Side-chain edits to a minibinder against a 14 kDa phosphohistidine phosphatase-like protein

Target, a 14 kDa phosphohistidine phosphatase-like protein from Bilateria: MNFRALLLVDVVFRSAVAVKFNSLPASVFGLPQLCNKPVLAKSTPRRWATSMSDDQKLAAVPEVDIDDNGRFKYILIEVHTDSGNSKHVVRGYGWAGFHADVYDKVVPGIEALGLDCECKGGGRIEHHQEEKKLLVYGYSIGYGKADHSITVDLLKRKYPDYESITFTNEGY

Starting binder, 65 residues: QPAAAAAADDEDEDNITEESLRNQAVFERYARNLLRRNPGGRFLRHLRPRTRRRIEEFRRRQAQQ

Co-folded model of the target and the binder:
Amino acid sequence: MNFRALLLVDVVFRSAVAVKFNSLPASVFGLPQLCNKPVLAKSTPRRWATSMSDDQKLAAVPEVDIDDNGRFKYILIEVHTDSGNSKHVVRGYGWAGFHADVYDKVVPGIEALGLDCECKGGGRIEHHQEEKKLLVYGYSIGYGKADHSITVDLLKRKYPDYESITFTNEGY
Amino acid sequence: QPAAAAAADDEDEDNITEESLRNQAVFERYARNLLRRNPGGRFLRHLRPRTRRRIEEFRRRQAQQ
């Protein structure tokens, strides 16, 4: 019995570390605090009985989660709340052999928040982190072509320091 | 011994084109791989309508065998 399970554990830990840095905000002090009352700082809500608001549910879903390097399949997902609010999110990974693989991997976690997912098409992303370059192109044979302009807008939010974030409607 | 053919079923979508899907054998391999990799069928909901209908018909015929 010769297992290399230790390598799998390392991959999982690296992903978790990246998520931790993003989930710990550096205290947004750009806005003055108009309320200094201890009552507002005292949060003893009935969390077991309180559902998250639709805006809180949407905020819990990252807008972009893609591999740092490579040429890989991606999908554009519109995430809907019960009240009709929605947002777009981008998901793309080099392990995905099919665009459907991305959908089936990511959607259960989003649905567990009480949200509904709609695949709006796909394509491919070429990501070269060292050059700070992203190219979005192509389409999904199953889901069709995503509106890559929406994808690029989301990528620009996550990577505001990148040299080039562009798309073409050509390619496969 | 067709065991080697089962290993080739893990080809990804990059080998599939609109033109190649006109071939029924290519379509059936595509559908079989897609359903095997995604057994819950969640992916079907937002497929392009003609593609979804073809995959659902293929799945129904496989279940009758």
């Amino acid at each position: 019995m010769n297992f290399r399970a230790l390598l799998l554990v390392d991959v999982v830990f690296r992903s978790a570390v990246a998520v931790k840095f993003n989930s710990l905000p550096a205290s947004v002090f750009g806005l003055p605090q108009l309320c200094n009352k201890p009552v507002l700082a005292k949060s003893t809500p009935r969390r077991w009985a309180t559902s998250m608001s639709d805006d809180q549910k949407l905020a819990a879903v990252p807008e972009v989660d893609i591999d740092d390097n490579g040429r890989f399949k991606y999908i554009l997902i519109e995430v809907h709340t019960d009240s009709g609010n929605s947002k777009h999110v981008v998901r793309g990974y080099g392990w995905a052999g099919f665009h459907a693989d991305v959908y089936d991997k990511v959607v259960p976690g989003i649905e567990a928040l009480g949200l509904d997912c709609e695949c709006k098409g796909g394509g491919r992303i070429e990501h070269h982190q060292e050059e700070k370059k992203l190219l979005v192109y192509g389409y999904s044979i199953g889901y069709g072509k995503a509106d890559h302009s929406i994808t690029v807008d989301l990528l620009k939010r996550k990577y505001p320091d990148y040299e080039s974030i562009t798309f073409t409607n050509e390619g496969y | 011994q067709p065991a080697a053919a089962a290993a080739a079923d893990d080809e990804d979508e990059d080998n599939i084109t609109e033109e190649s899907l006109r071939n029924q054998a290519v379509f059936e391999r595509y559908a079989r791989n897609l359903l095997r990799r995604n057994p819950g069928g969640r992916f079907l909901r937002h497929l392009r309508p003609r593609t979804r209908r073809r995959i659902e018909e293929f799945r129904r015929r496989q279940a009758q065998q």

The site centres on the target's loop residues Gly97 and Phe98, the helix from His99 to Glu111, and the loop from Ser140 to Gly144. Strands alongside supply Lys73, Arg124 and Asp116 to Cys119. The binder meets this surface with an acidic loop around position 13, its third helix, and a loop spanning positions 38 to 48. All edits are to the binder, and residues numbered above 65 belong to the target. The structures and changes in binding described here come from a computational model and have not been measured.

Design 1 changes leucine 34 to tyrosine and leucine 47 to serine, and is predicted to bind much worse than the starting binder, which remains the running best. Leu34, in the third helix, lies against the target's Phe98, while the loop residue Leu47 rests on Gly142 and Tyr143. The edited binder has no reliable modelled placement. Crowding by tyrosine or the loss of nonpolar surface with serine could each be responsible.

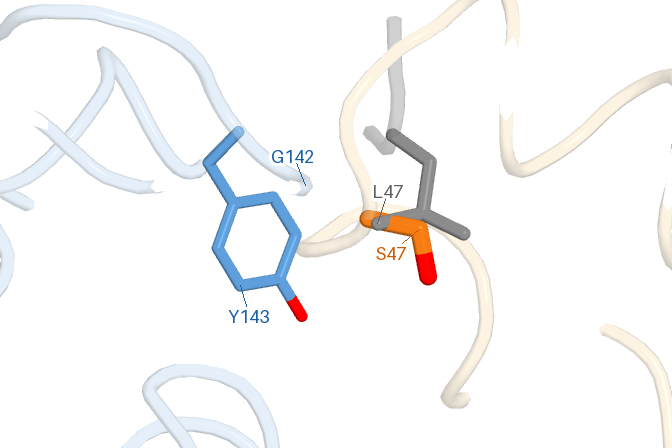
Leucine 47 to serine, laid onto the earlier pose near Gly142 and Tyr143, with the old side chain gray, the new one orange and target residues blue. Dashes in these pictures mark polar contacts in a single prediction; the text goes by what most predictions agree on, which may be fewer bonds.

Design 2, arginine 45 to lysine, is expected to leave affinity about the same and is not kept. In its loop, Arg45 forms a salt bridge with the target's Asp116. Lysine retains the charge but finds no lasting partner, which suggests that this bridge contributes little.

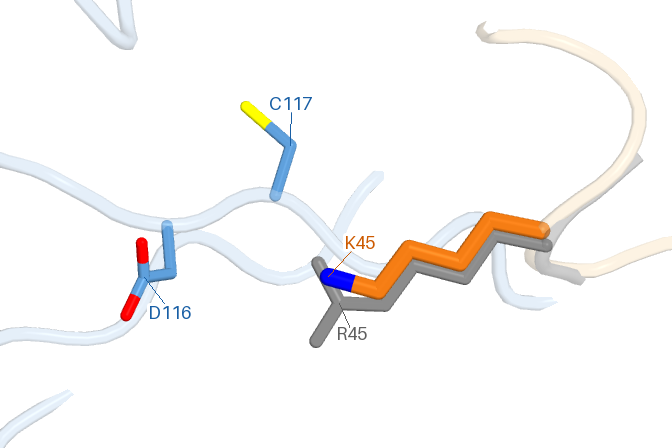
Arginine 45 to lysine, with target residues Asp116 and Cys117.

Design 3 changes aspartate 12 to threonine and is predicted to bind better, becoming the running best. Both side chains sit against the target's Gly97. Next door in the acidic loop, Glu13 gains contact with Lys73 and leaves Ile141, and farther off Phe43 settles against Asp104. The backbone hydrogen bonds from Glu13 and Ile16 to Tyr172 are lost. A small, uncharged residue may seat this loop more comfortably, although the contacts give no clear cause.

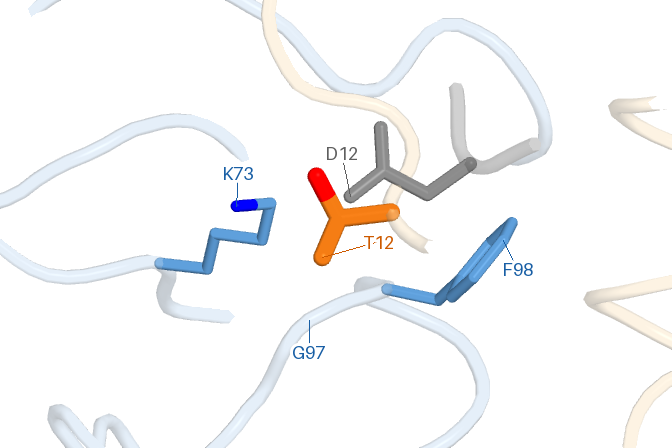
Aspartate 12 to threonine, with target residues Lys73, Gly97 and Phe98.

In design 4, arginine 42 to glutamine is expected to reduce affinity sharply, and the edit is dropped. Arg42 reaches from its loop across Tyr103, Val107 and Pro108 of the target helix to a salt bridge with Glu111. Glutamine is shorter and neutral, so it probably cannot supply both the packing and the charge pairing. The resulting complex is too uncertain to interpret.

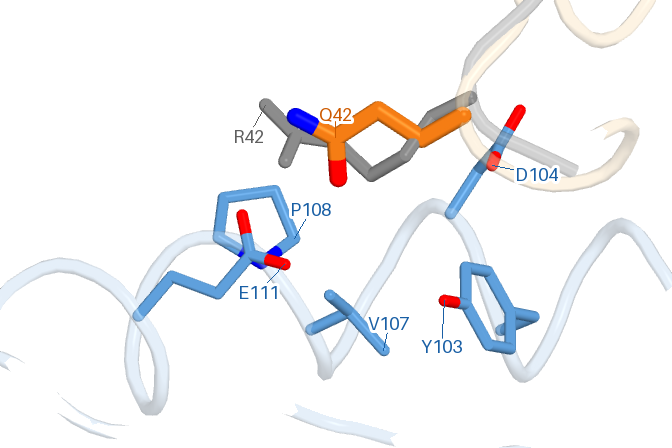
Arginine 42 to glutamine, with target residues Tyr103, Val107, Pro108 and Glu111.

Design 5 combines aspartate 14 to glutamate with glutamate 18 to arginine. It is predicted to bind far worse and is set aside. Asp14, in the acidic loop, pairs with the target's Lys73 and Arg124, and Glu18, in the second helix, touches Ile141. No dependable binding mode emerges. A longer acid might misalign the salt bridges, or the reversed charge might be unwelcome, but the effects cannot be separated.

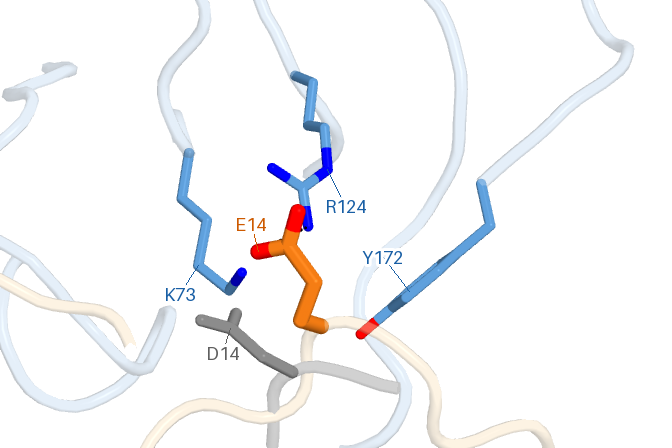
Aspartate 14 to glutamate, with target residues Lys73, Arg124 and Tyr172.

Design 6, with glutamate 13 to aspartate and arginine 45 to lysine, is predicted to bind much worse and is not retained. Glu13 packs against the target's Lys73 and Phe98, hydrogen-bonds to both the side chain and backbone of His99, and makes a backbone link to Gly97. The model cannot place the variant with confidence. Because Lys45 alone made little difference in the starting binder, suspicion falls on Asp13, which may be too short to reach His99.

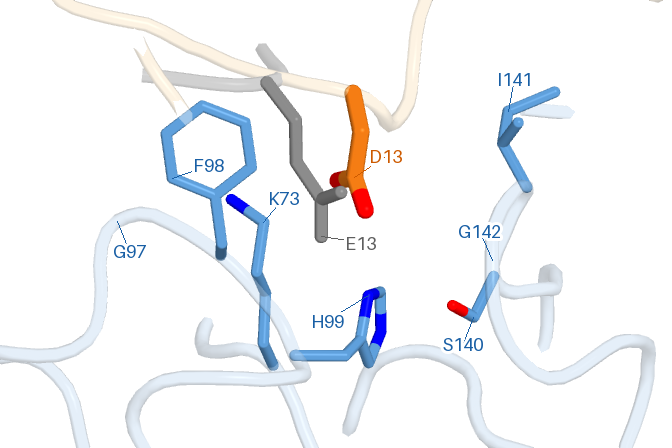
Glutamate 13 to aspartate, with target residues Lys73, Gly97, Phe98 and His99.

Design 7 changes threonine 12 to glutamate and asparagine 38 to threonine. The pair is expected to reduce affinity greatly, so the running best stands. Thr12 rests on the target's Gly97, while Asn38, just past the third helix, packs on Ala100 and Asp104 and hydrogen-bonds to Asp101. The new pose is unreliable. Either the longer, charged residue at 12 or the shorter, branched one at 38 could be at fault.

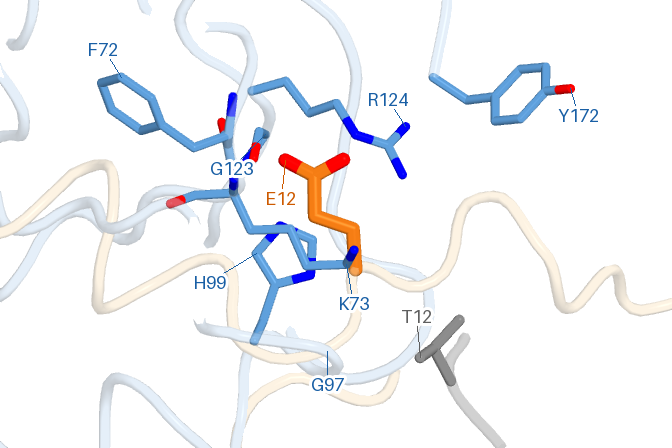
Threonine 12 to glutamate, laid onto the earlier pose near target residues Lys73, Gly97, His99 and Arg124.

Design 8, threonine 12 to tyrosine, is predicted to bind far worse and is discarded. The new ring lies on the target's Phe98 instead of Gly97. Glu13 loses its backbone hydrogen bond to Gly97, and the binder's Glu18 and Leu21 come away from Ile141. The bulky side chain seems to gain its aromatic contact by displacing its neighbours.

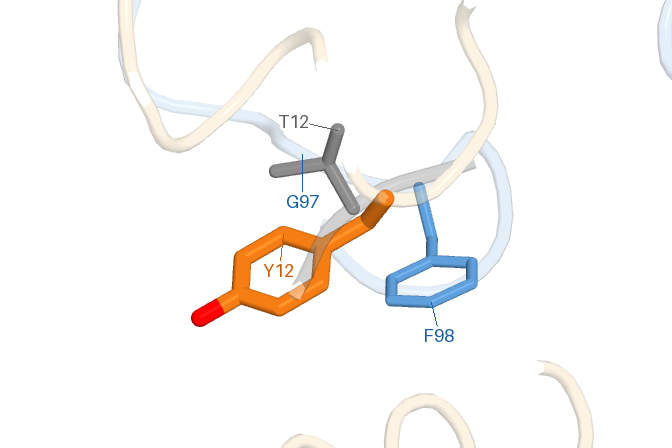
Threonine 12 to tyrosine, with target residues Gly97 and Phe98.

In design 9, arginine 48 to isoleucine is expected to reduce affinity substantially and is not adopted. Isoleucine preserves this loop position's backbone hydrogen bond to the target's Gly142 and its packing on Gly142 and Tyr143. However, it cannot make arginine's hydrogen bond to the Ile141 backbone, and Phe43 also leaves Asp104. The links to Tyr172 return without making up the loss, suggesting that a long hydrogen-bond donor matters here.

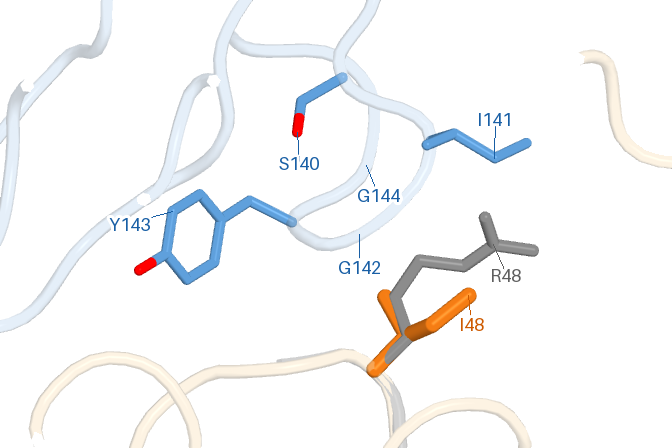
Arginine 48 to isoleucine, with target residues Ser140 to Gly144.

Design 10 changes leucine 34 to phenylalanine and is predicted to bind much worse, leaving the running best in place. Leu34 is one of the third-helix residues gathered around the target's Phe98, and with phenylalanine the binder has no well-defined position on the target. The space probably fits leucine but not a rigid ring, which would also be consistent with the tyrosine in design 1.

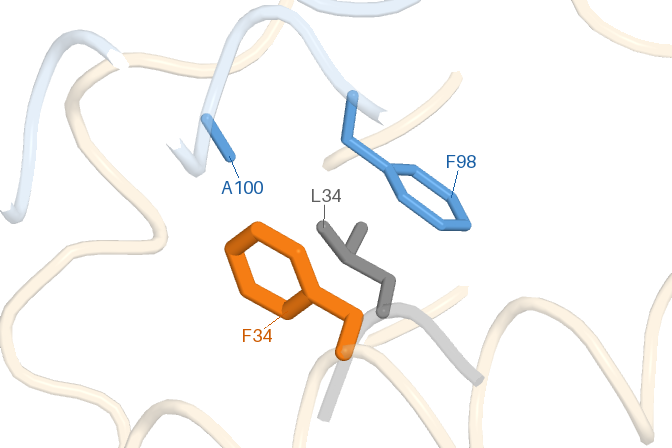
Leucine 34 to phenylalanine, laid onto the earlier pose near target residues Phe98 and Ala100.

Design 11 pairs tyrosine 30 to tryptophan with asparagine 38 to lysine. It is predicted to bind far worse, and neither edit is kept. In the third helix, Tyr30 touches the target's Phe98 and Ile141, whereas tryptophan lies on Ile141 and Gly142. Lys38 forms salt bridges with Asp101 and Asp104, but the binder's Asn33 leaves Phe98 and Arg42 lifts off Val107 and Pro108. The lost packing may outweigh the new charge pairs, though neither edit can be singled out.

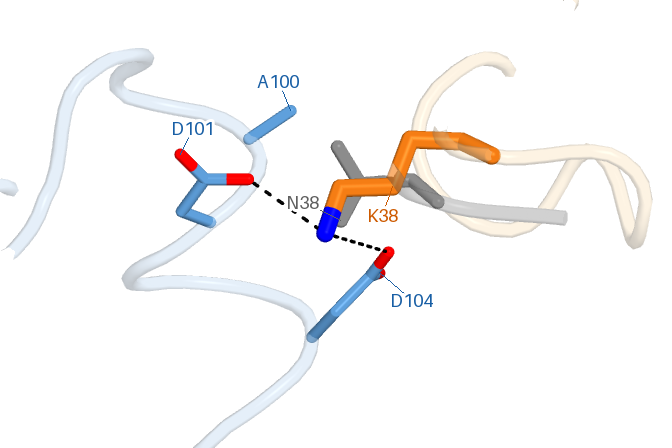
Asparagine 38 to lysine, with target residues Ala100, Asp101 and Asp104.

In design 12, glutamate 13 to isoleucine is expected to reduce affinity severely and is dropped. Isoleucine has no polar side-chain atoms to hydrogen-bond with the target's His99 and no charge to complement nearby Lys73. No trustworthy pose is obtained. Taken with design 6, this suggests that the position needs both the reach and the carboxylate of glutamate.

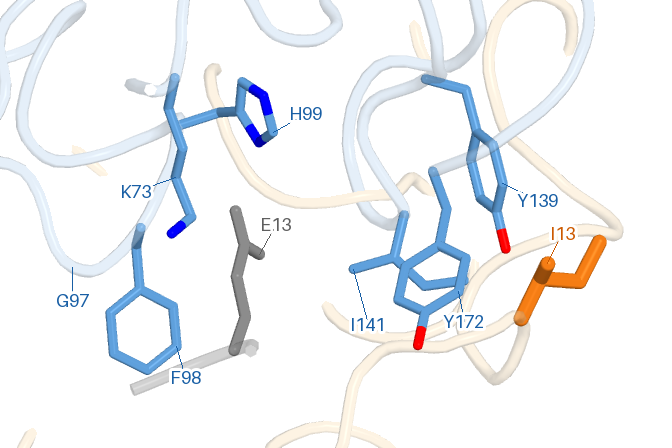
Glutamate 13 to isoleucine, laid onto the earlier pose near target residues Lys73, Gly97, Phe98 and His99.

Design 13, leucine 47 to phenylalanine, is expected to enhance affinity and becomes the running best, carrying Thr12 with it. The ring keeps leucine's contacts with the target's Gly142 and Tyr143 and extends to Ala100, while Glu18 eases off Ile141. Glycine and alanine leave room for a larger partner, so phenylalanine plausibly fills space that leucine left open.

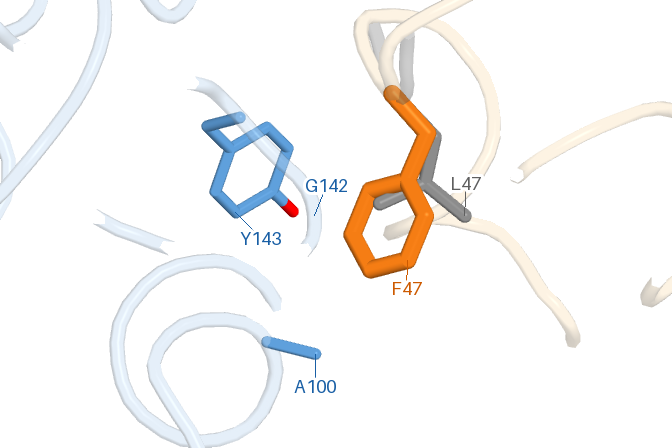
Leucine 47 to phenylalanine, with target residues Ala100, Gly142 and Tyr143.

Design 14 changes histidine 46 to serine and is predicted to bind much worse, so histidine stays. From its loop, His46 packs against the target's Tyr103, Glu118, Cys119 and Tyr143 and hydrogen-bonds to the Cys117 backbone. Serine touches only Tyr143. The binder also loses the contacts of Asn38 with Ala100, Phe43 with Asp104 and Arg45 with Asp116, so in this sequence the small residue appears to loosen the surrounding loop.

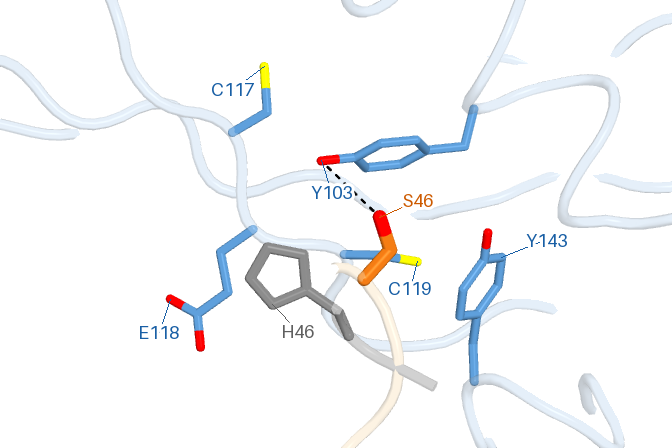
Histidine 46 to serine, with target residues Tyr103, Cys117, Glu118, Cys119 and Tyr143.

Design 15 introduces glycine 40 to serine and threonine 51 to isoleucine. It is predicted to bind better, and both edits join the running best. Gly40, in the loop, has no persistent target contact, and serine only grazes Asp104. In the fourth helix, Thr51 brushes the target's Ile141, and isoleucine brushes Gly142 as well. Such light contacts hardly explain the gain, which might come from a stiffer loop, added nonpolar surface, or both.

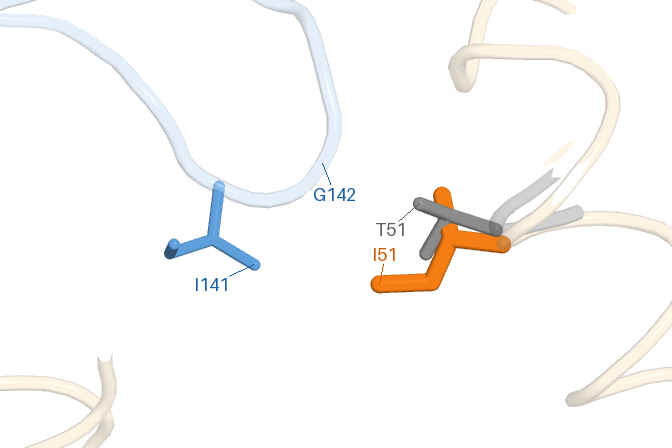
Threonine 51 to isoleucine, with target residues Ile141 and Gly142.

Design 16, with glutamate 18 to aspartate and asparagine 38 to histidine, is predicted to bind about equally well and is not carried forward. Either acid at 18 makes only glancing contact with the target's Ile141. His38 keeps the hydrogen bond to Asp101 and adds one to Asp104, and the binder packs more against Ile141 and Gly142. Meanwhile Phe43 loses its hold on Asp104 and Phe47 leaves Ala100, so gains and losses may cancel.

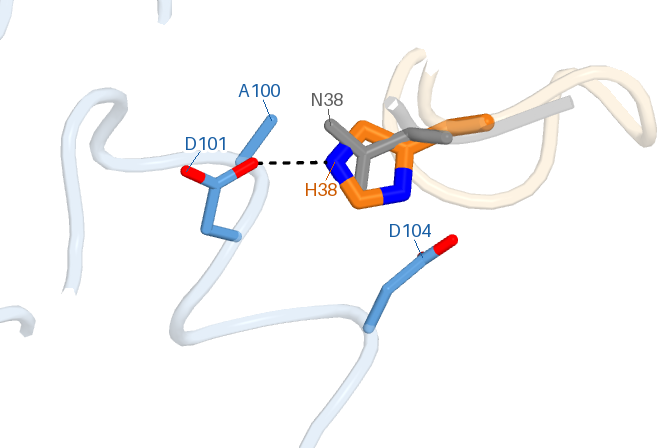
Asparagine 38 to histidine, with target residues Ala100, Asp101 and Asp104.

Design 17 changes histidine 46 to serine, now alongside Ser40 and Ile51, and is expected to leave affinity essentially unchanged. The running best is retained. Serine again gives up the target's Tyr103, Glu118 and Cys117, but here it packs on Cys119 as well as Tyr143 and hydrogen-bonds to the Cys119 backbone. Arg45 switches from Asp116 to Glu111. These replacement contacts may explain the contrast with design 14, and the predicted cost of this edit evidently depends on the surrounding sequence.

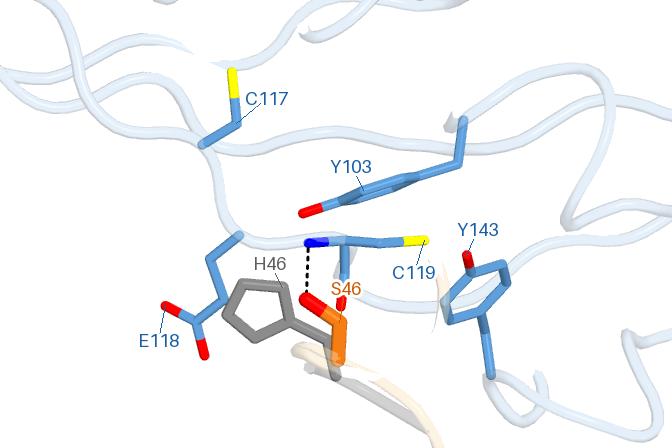
Histidine 46 to serine, with target residues Tyr103, Cys117, Glu118, Cys119 and Tyr143.

The best overall is design 15, which carries Thr12, Ser40, Phe47 and Ile51. Its interface is modelled with confidence, and it is predicted to bind far better than the starting binder.

Final binder: QPAAAAAADDETEDNITEESLRNQAVFERYARNLLRRNPSGRFLRHFRPRIRRRIEEFRRRQAQQ

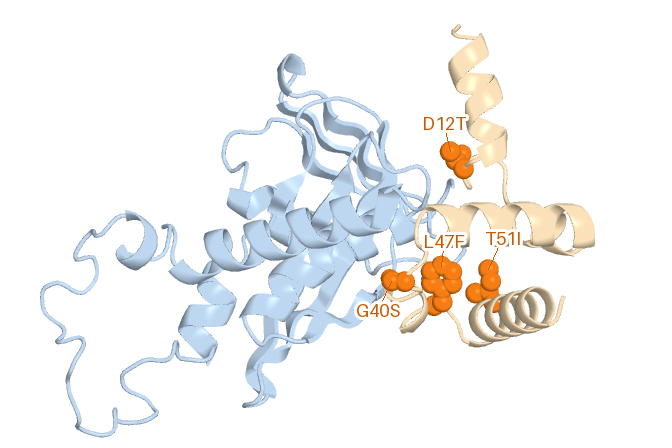
The final complex, with the target pale blue, the binder pale orange and side chains that differ from the start as orange spheres.

Against this target, the predictions favor a small, neutral residue at binder position 12, followed by glutamate at 13 to reach the target's His99. Asp14 pairs with Lys73 and Arg124, although it was never edited alone. Around the target's Phe98, they favor leucine at 34, accompanied by Tyr30, Asn33 and Arg37. Along the target helix, Arg42 supplies length and positive charge, Phe43 provides packing and backbone hydrogen bonds, and position 38 accommodates a hydrogen-bonding asparagine or, in the pairing tried, histidine.

Beside the target's Ile141 to Tyr143, the predictions favor phenylalanine at 47 and arginine at 48. Ser40 and Ile51 are supported as a pair, histidine is the safer choice at 46, and the salt bridge from 45 appears dispensable. The changes to avoid are aromatic bulk at 12 or 34, a shorter or nonpolar residue at 13, and replacing arginine with a shorter, neutral side chain at 42 or 48.